Biochemist: Which surface of the sulfurtransferase TusA does this antibody Fv cover?

The target sequence is: MSVVKPVLTVDVRGEMCPMPVLKTRQAITQINIGDVIEVLATDPASKSDLESWARKTGNKIVAVEEAETQAGVYRFLIQRLR

The starting design is: VH: EVQLVQSGAEVKKPGSSVKVSCKASGGTFNLYRISWVRQAPGQGLEWMGAIAPIVDLENYAQKFQGRVTITADESTSTAYMELSSLRSEDTAVYYCARQEPNRRYLAYWGQGTLVTVSS VL: NFMLTQPHSVSESPGKTVTISCTRSSGSIRSGPVQWYQQRPGSAPTTVIYENNKRPSGVPDRFSGSIDSSSNSASLTISGLKTEDEADYYCQSFDDSLSGEVFGGGTKLTVL

Structural biologist: The heavy chain, HC, covers TusA's loop around Cys17 and Pro18 and the helical faces bearing Val21, Leu22, Trp53 and Lys56. The light chain, LC, meets Pro44 and Ala45. Binder residues carry HC or LC, all others are TusA's, and numbering is sequential along each chain. The structures and binding effects are all computed, and would take experiments to confirm.

Biochemist: What does HC Val55→Tyr + LC Phe94→Thr do?

Structural biologist: Predicted binding is reduced. HC Val55, in CDR-H2, starts against Pro18, Val21 and Leu22, and LC Phe94, in CDR-L3, against Ala45. Both swaps alter nonpolar contacts, but the variant has no reliable modelled placement to show which matters. The start remains the working design.

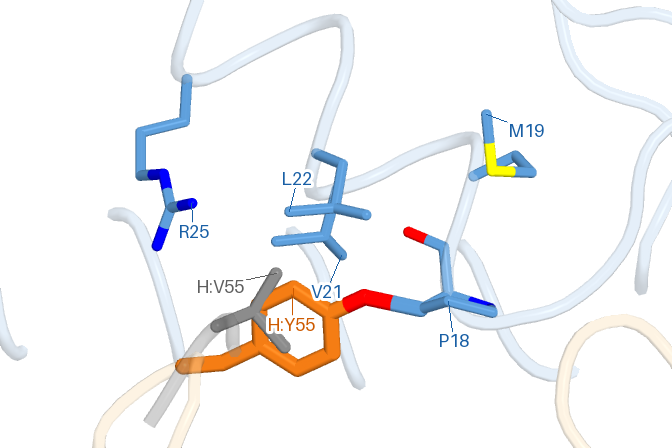
HC Val55→Tyr near Pro18, Val21 and Leu22, with the old side chain gray, the new one orange and target residues blue. Here and below, any dashes link polar atoms that lie close in one sampled model; a bond that most other predictions lack is treated as absent in the text.

Biochemist: And HC Arg104→Leu + LC Pro33→Tyr + LC Asp96→Leu?

Structural biologist: Predicted affinity falls sharply. The new geometry is uncertain, but leucine can reproduce neither the salt bridge from HC Arg104 in CDR-H3 to Asp43 nor the hydrogen bond from LC Asp96 to Tyr74. LC Pro33 has no consistent contact to lose.

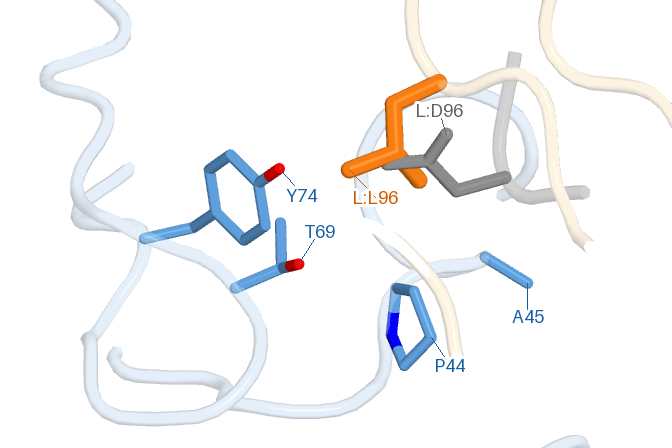
LC Asp96→Leu near Pro44 and Tyr74.

Biochemist: What about HC Ile54→Arg + HC Arg103→Tyr + LC Ser31→Arg?

Structural biologist: Predicted binding is essentially unchanged, so the start stays. HC Arg54 keeps the backbone hydrogen bond to Arg25 but gives up packing against Pro18 and Leu22, while LC Arg31 gains a salt bridge to Glu66. These effects may cancel. HC position 103 only grazes Met16 either way.

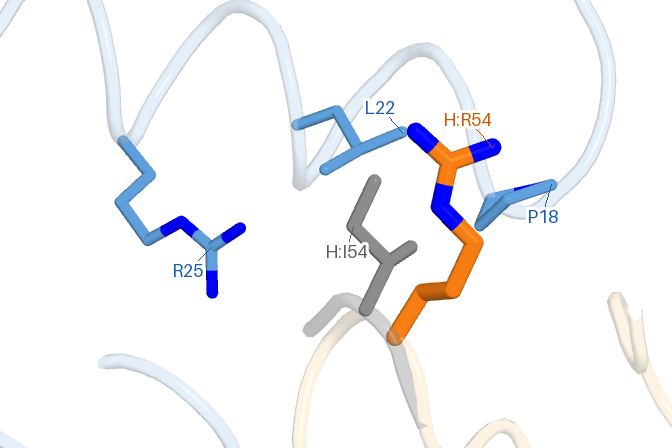
HC Ile54→Arg beside Pro18, Leu22 and Arg25.

Biochemist: How does HC Ala52→Ile + HC Val55→Phe + LC Phe94→Tyr fare?

Structural biologist: It gives a large predicted gain and becomes the working design. HC Ile52 reaches Cys17, where alanine has no lasting contact. HC Phe55 keeps valine's partners and adds Arg25. LC Tyr94 spreads across Pro44, Ala45 and Ser48, hydrogen bonding to that serine. Salt bridges also form from HC Arg33 to Asp49 and HC Asp56 to Lys56, though HC Ile54 loses its contacts. Larger side chains plausibly fill spare room, but no single swap can take the credit.

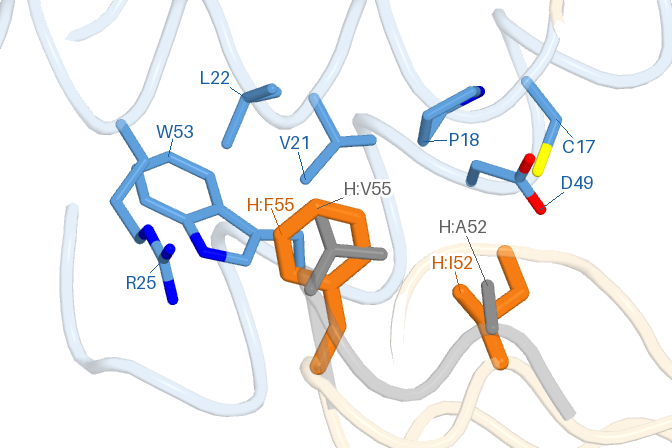
HC Val55→Phe + HC Ala52→Ile with Cys17, Pro18, Val21, Leu22 and Arg25.

Biochemist: From there, what of HC Ile52→Leu + HC Phe55→Thr + LC Asp96→Glu?

Structural biologist: That is predicted to destabilize the complex severely. HC Leu52 still meets Cys17 and LC Glu96 rests on Pro44, but HC Thr55 leaves Pro18, Leu22 and Arg25 for Asp49, Ser52 and Trp53, and HC Leu57 loses Trp53. CDR-H2 seems to slide, perhaps because small, polar threonine cannot anchor it as the ring does.

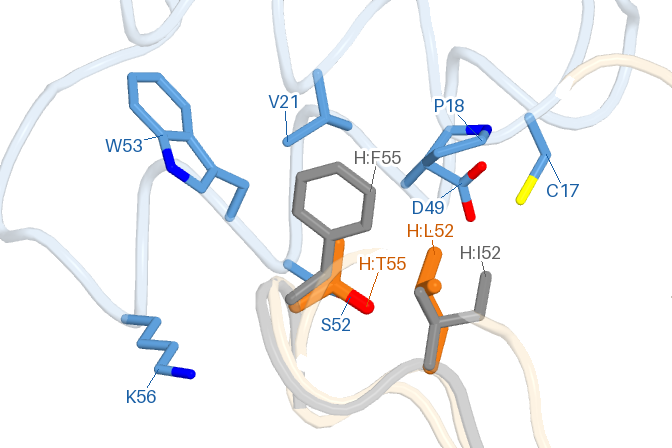
HC Phe55→Thr + HC Ile52→Leu near Cys17, Val21 and Trp53, with the old binder laid onto the new pose.

Biochemist: And HC Leu31→Ile + HC Tyr32→Ala, in CDR-H1?

Structural biologist: Predicted affinity falls. HC position 31 stays at the fringe, while alanine loses the packing of HC Tyr32 against Pro18. HC Arg33 also loses its salt bridge and HC Gln99 its hold on Cys17, suggesting that the disturbance spreads.

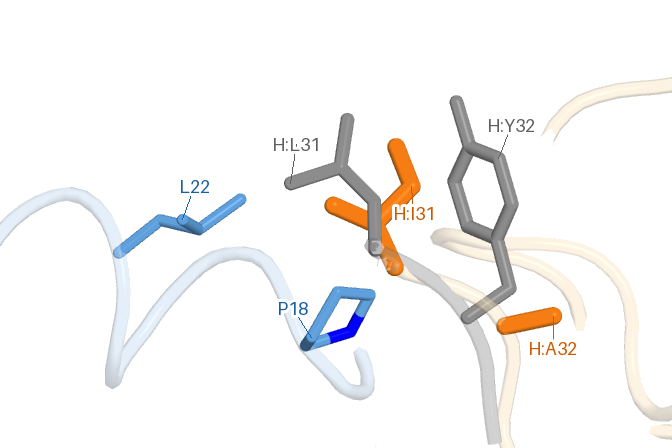
HC Leu31→Ile + HC Tyr32→Ala beside Pro18 and Leu22.

Biochemist: What happens with HC Leu57→Lys + LC Tyr94→Phe?

Structural biologist: There is a large predicted loss, with no dependable structure to inspect. HC Leu57 lies against Asp49, Ser52, Trp53 and Lys56, where burying a charge could be costly. Phenylalanine also lacks the hydroxyl available for bonding to Ser48. Either swap could contribute.

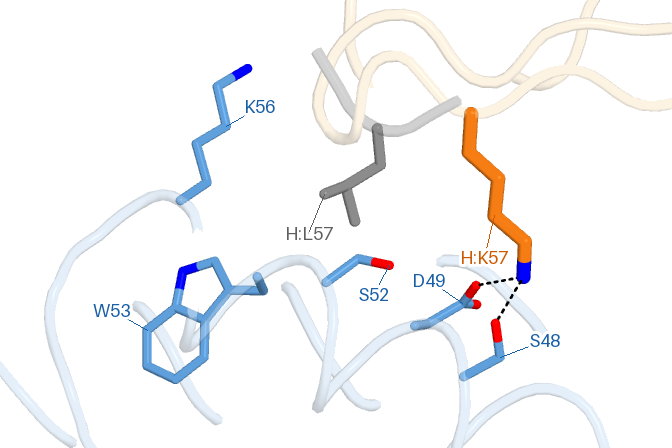
HC Leu57→Lys among Asp49, Ser52, Trp53 and Lys56.

Biochemist: And with HC Leu57→Ile + LC Asp96→Thr?

Structural biologist: Predicted binding is improved, and both swaps enter the working design. HC Ile57 retains Asp49, Ser52 and Trp53, though not Lys56. LC Thr96 settles against Pro44, which the aspartate only brushes, and HC Asn59 replaces LC Tyr94 in hydrogen bonding to Ser48. Side chains that branch near the backbone may fit more snugly, but their effects cannot be separated.

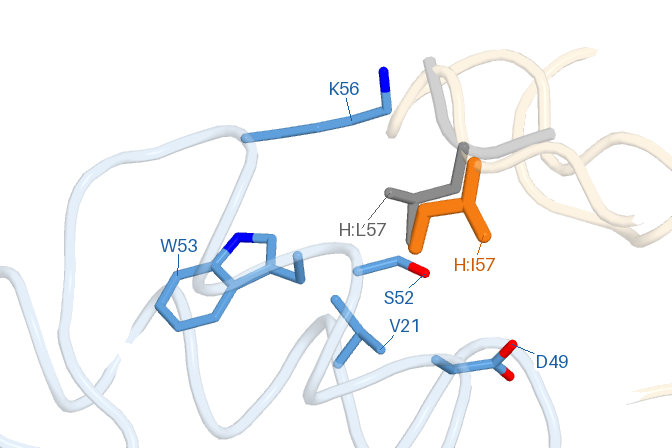
HC Leu57→Ile with Val21, Asp49, Ser52 and Trp53.

Biochemist: How about HC Leu31→Phe + HC Phe55→Val + HC Ile57→Leu?

Structural biologist: Predicted binding is reduced. HC Phe31 gains packing against Pro18 and Leu22, and HC Leu57 adds Val21. However, HC Val55 falls short of Arg25, and HC Asn102 loses its hydrogen bonds to the backbone of Met16 and Cys17. The added packing apparently does not compensate.

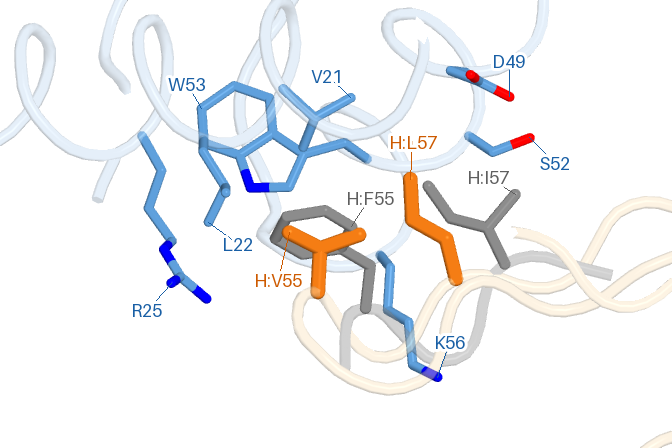
HC Ile57→Leu + HC Phe55→Val near Val21, Leu22, Arg25 and Trp53.

Biochemist: What does HC Phe29→Asp + HC Arg103→Gln + LC Gly32→Asn + LC Gly100→Ser do?

Structural biologist: It is predicted to stabilize the complex and becomes the working design. LC Asn32, in CDR-L1, supplies a side chain to lean on Pro44, while the other swapped residues touch TusA little or not at all. HC Leu31 and HC Ile52 take over Pro18 from HC Tyr32, and HC Arg33 trades its Asp49 salt bridge for contact with Cys17. The benefit could be direct or come from this repacking.

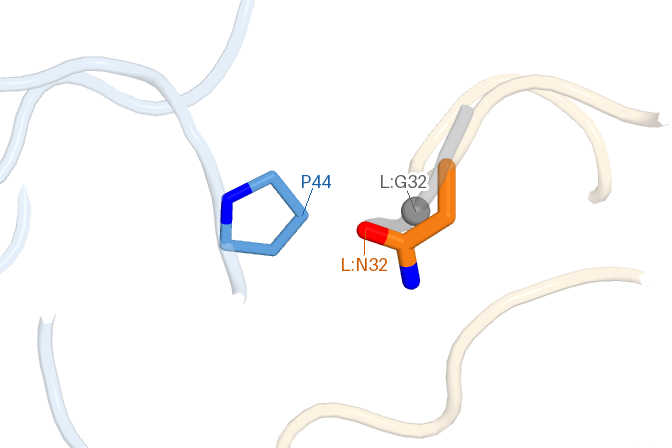
LC Gly32→Asn beside Pro44.

Biochemist: And HC Phe55→Val + HC Glu58→Ile + HC Gln103→Gly + LC Tyr94→Phe?

Structural biologist: Predicted affinity falls steeply. HC Val55 lacks the ring's reach to Pro18 and Arg25, and HC Ile58 forfeits a salt bridge to Lys56. HC Asn102 also loses its bond to Met16, possibly because the neighbouring glycine loosens CDR-H3. LC Phe94 preserves the contacts with Pro44 and Ala45.

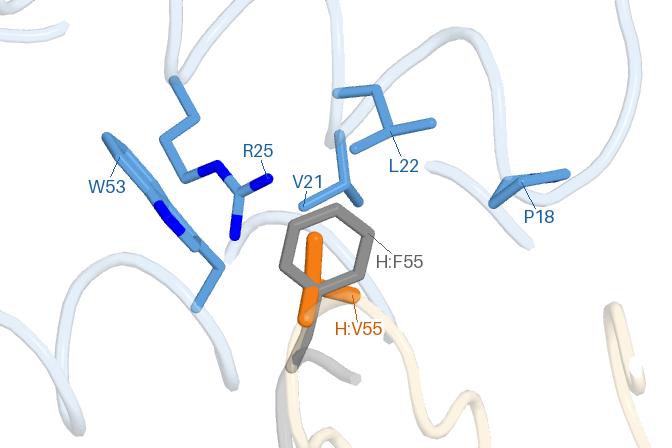
HC Phe55→Val with Pro18, Val21, Leu22 and Arg25.

Biochemist: What about HC Phe55→Met + HC Asp56→Glu + HC Ile57→Asn + HC Asn102→His?

Structural biologist: Predicted binding is greatly reduced, and the variant cannot be placed with confidence. Polar asparagine may suit Val21 and Trp53 poorly, and methionine removes a flat packing surface. The other swaps could upset the spacing of the bonds from HC Asp56 to Lys56 and from HC Asn102 to TusA's backbone.

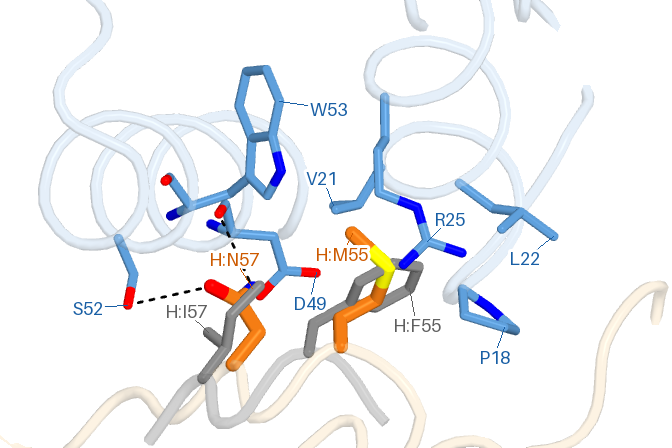
HC Phe55→Met + HC Ile57→Asn near Val21, Leu22 and Trp53.

Biochemist: How does HC Ile52→Ala + LC Thr96→Asp compare?

Structural biologist: It brings a large predicted loss. Both swaps restore starting residues. LC Asp96 regains its hydrogen bond to Tyr74, but HC Ala52 lets go of Cys17 and Pro18, and HC Leu31 of Pro18 and Leu22. The Asp49 salt bridge returns too, so the recovered polar bonds seem worth less than the lost packing.

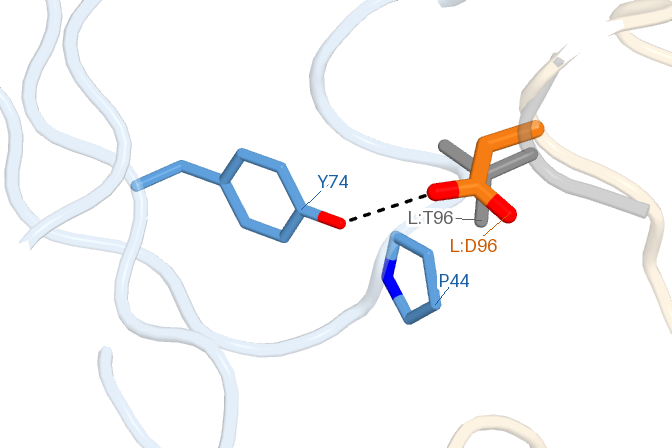
LC Thr96→Asp beside Pro44 and Tyr74.

Biochemist: And HC Leu31→His + HC Ile52→Asn + HC Ile57→Leu + HC Asn102→Ser?

Structural biologist: This variant is predicted to destabilize the complex strongly, and its new contacts are unresolved. The first two swaps put polar groups where hydrocarbon covers Pro18, and serine may be too short to reach the backbone of Met16. The part played by HC Leu57 is unclear.

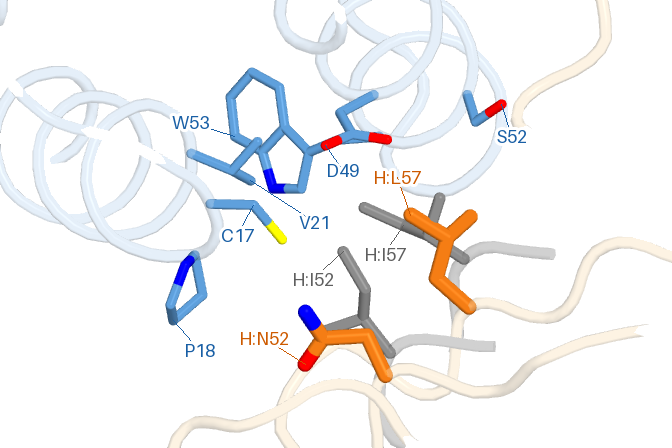
HC Ile57→Leu + HC Ile52→Asn near Cys17, Pro18, Val21 and Trp53.

Biochemist: What of HC Ile52→Val + HC Pro53→Met + HC Ile57→Leu?

Structural biologist: Predicted affinity falls, so the working design stands. The shorter HC Val52 keeps Cys17 but misses Pro18. HC Leu57 has the same partners as isoleucine, and HC Met53 has none that persist, though replacing proline could relax the loop. The salt bridge from HC Asp56 to Lys56 and the contact of LC Asn32 with Pro44 also disappear.

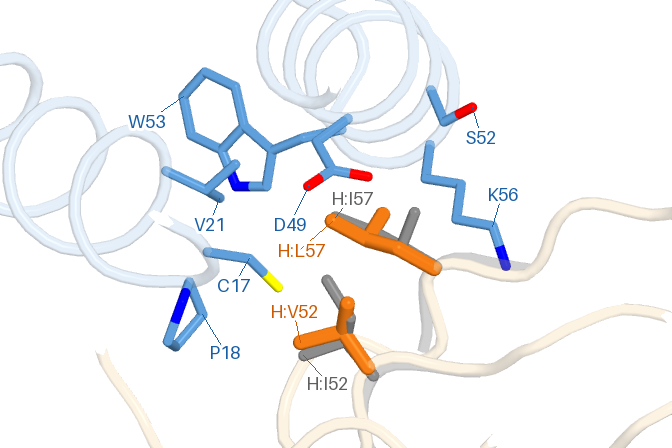
HC Ile57→Leu + HC Ile52→Val with Cys17, Pro18, Trp53 and Lys56.

Biochemist: Which design is best overall?

Structural biologist: The one carrying HC Phe29→Asp + HC Ala52→Ile + HC Val55→Phe + HC Leu57→Ile + HC Arg103→Gln + LC Gly32→Asn + LC Phe94→Tyr + LC Asp96→Thr + LC Gly100→Ser. Its predicted binding is greatly improved over the start, and its interface is modelled with confidence.

Its sequence is: VH: EVQLVQSGAEVKKPGSSVKVSCKASGGTDNLYRISWVRQAPGQGLEWMGAIIPIFDIENYAQKFQGRVTITADESTSTAYMELSSLRSEDTAVYYCARQEPNQRYLAYWGQGTLVTVSS VL: NFMLTQPHSVSESPGKTVTISCTRSSGSIRSNPVQWYQQRPGSAPTTVIYENNKRPSGVPDRFSGSIDSSSNSASLTISGLKTEDEADYYCQSYDTSLSSEVFGGGTKLTVL

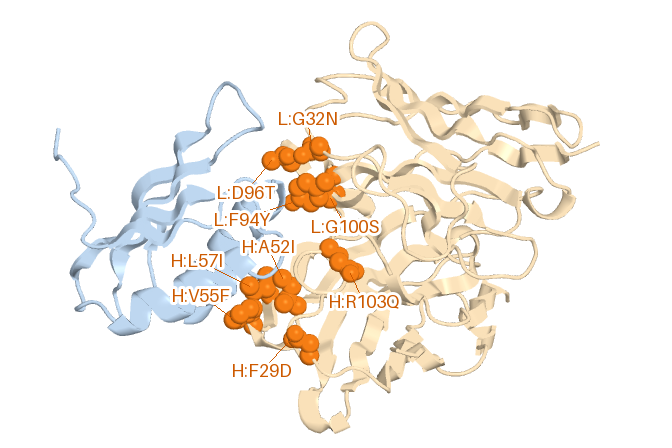
The final complex, with TusA pale blue, the binder pale orange and side chains that differ from the start as orange spheres.

Biochemist: So what does TusA want from a binder?

Structural biologist: The predictions favor well-fitted hydrophobic side chains in CDR-H2: HC Ile52 on Cys17 and Pro18, HC Phe55 across Pro18, Val21, Leu22 and Arg25, and HC Ile57 against Val21 and Trp53, with HC Leu31 assisting from CDR-H1. Around these they favor acidic HC Asp56 and HC Glu58 facing Lys56, HC Arg104 pairing with Asp43, and HC Asn102 bonding to the backbone of Met16 and Cys17. LC Asn32 and LC Tyr94 cover the Pro44 and Ala45 patch.

They disfavor variants that shrink the central side chains, make them polar or remove the salt bridges to Asp43 and Lys56. Because the swaps come in groups, each position's preference remains an inference.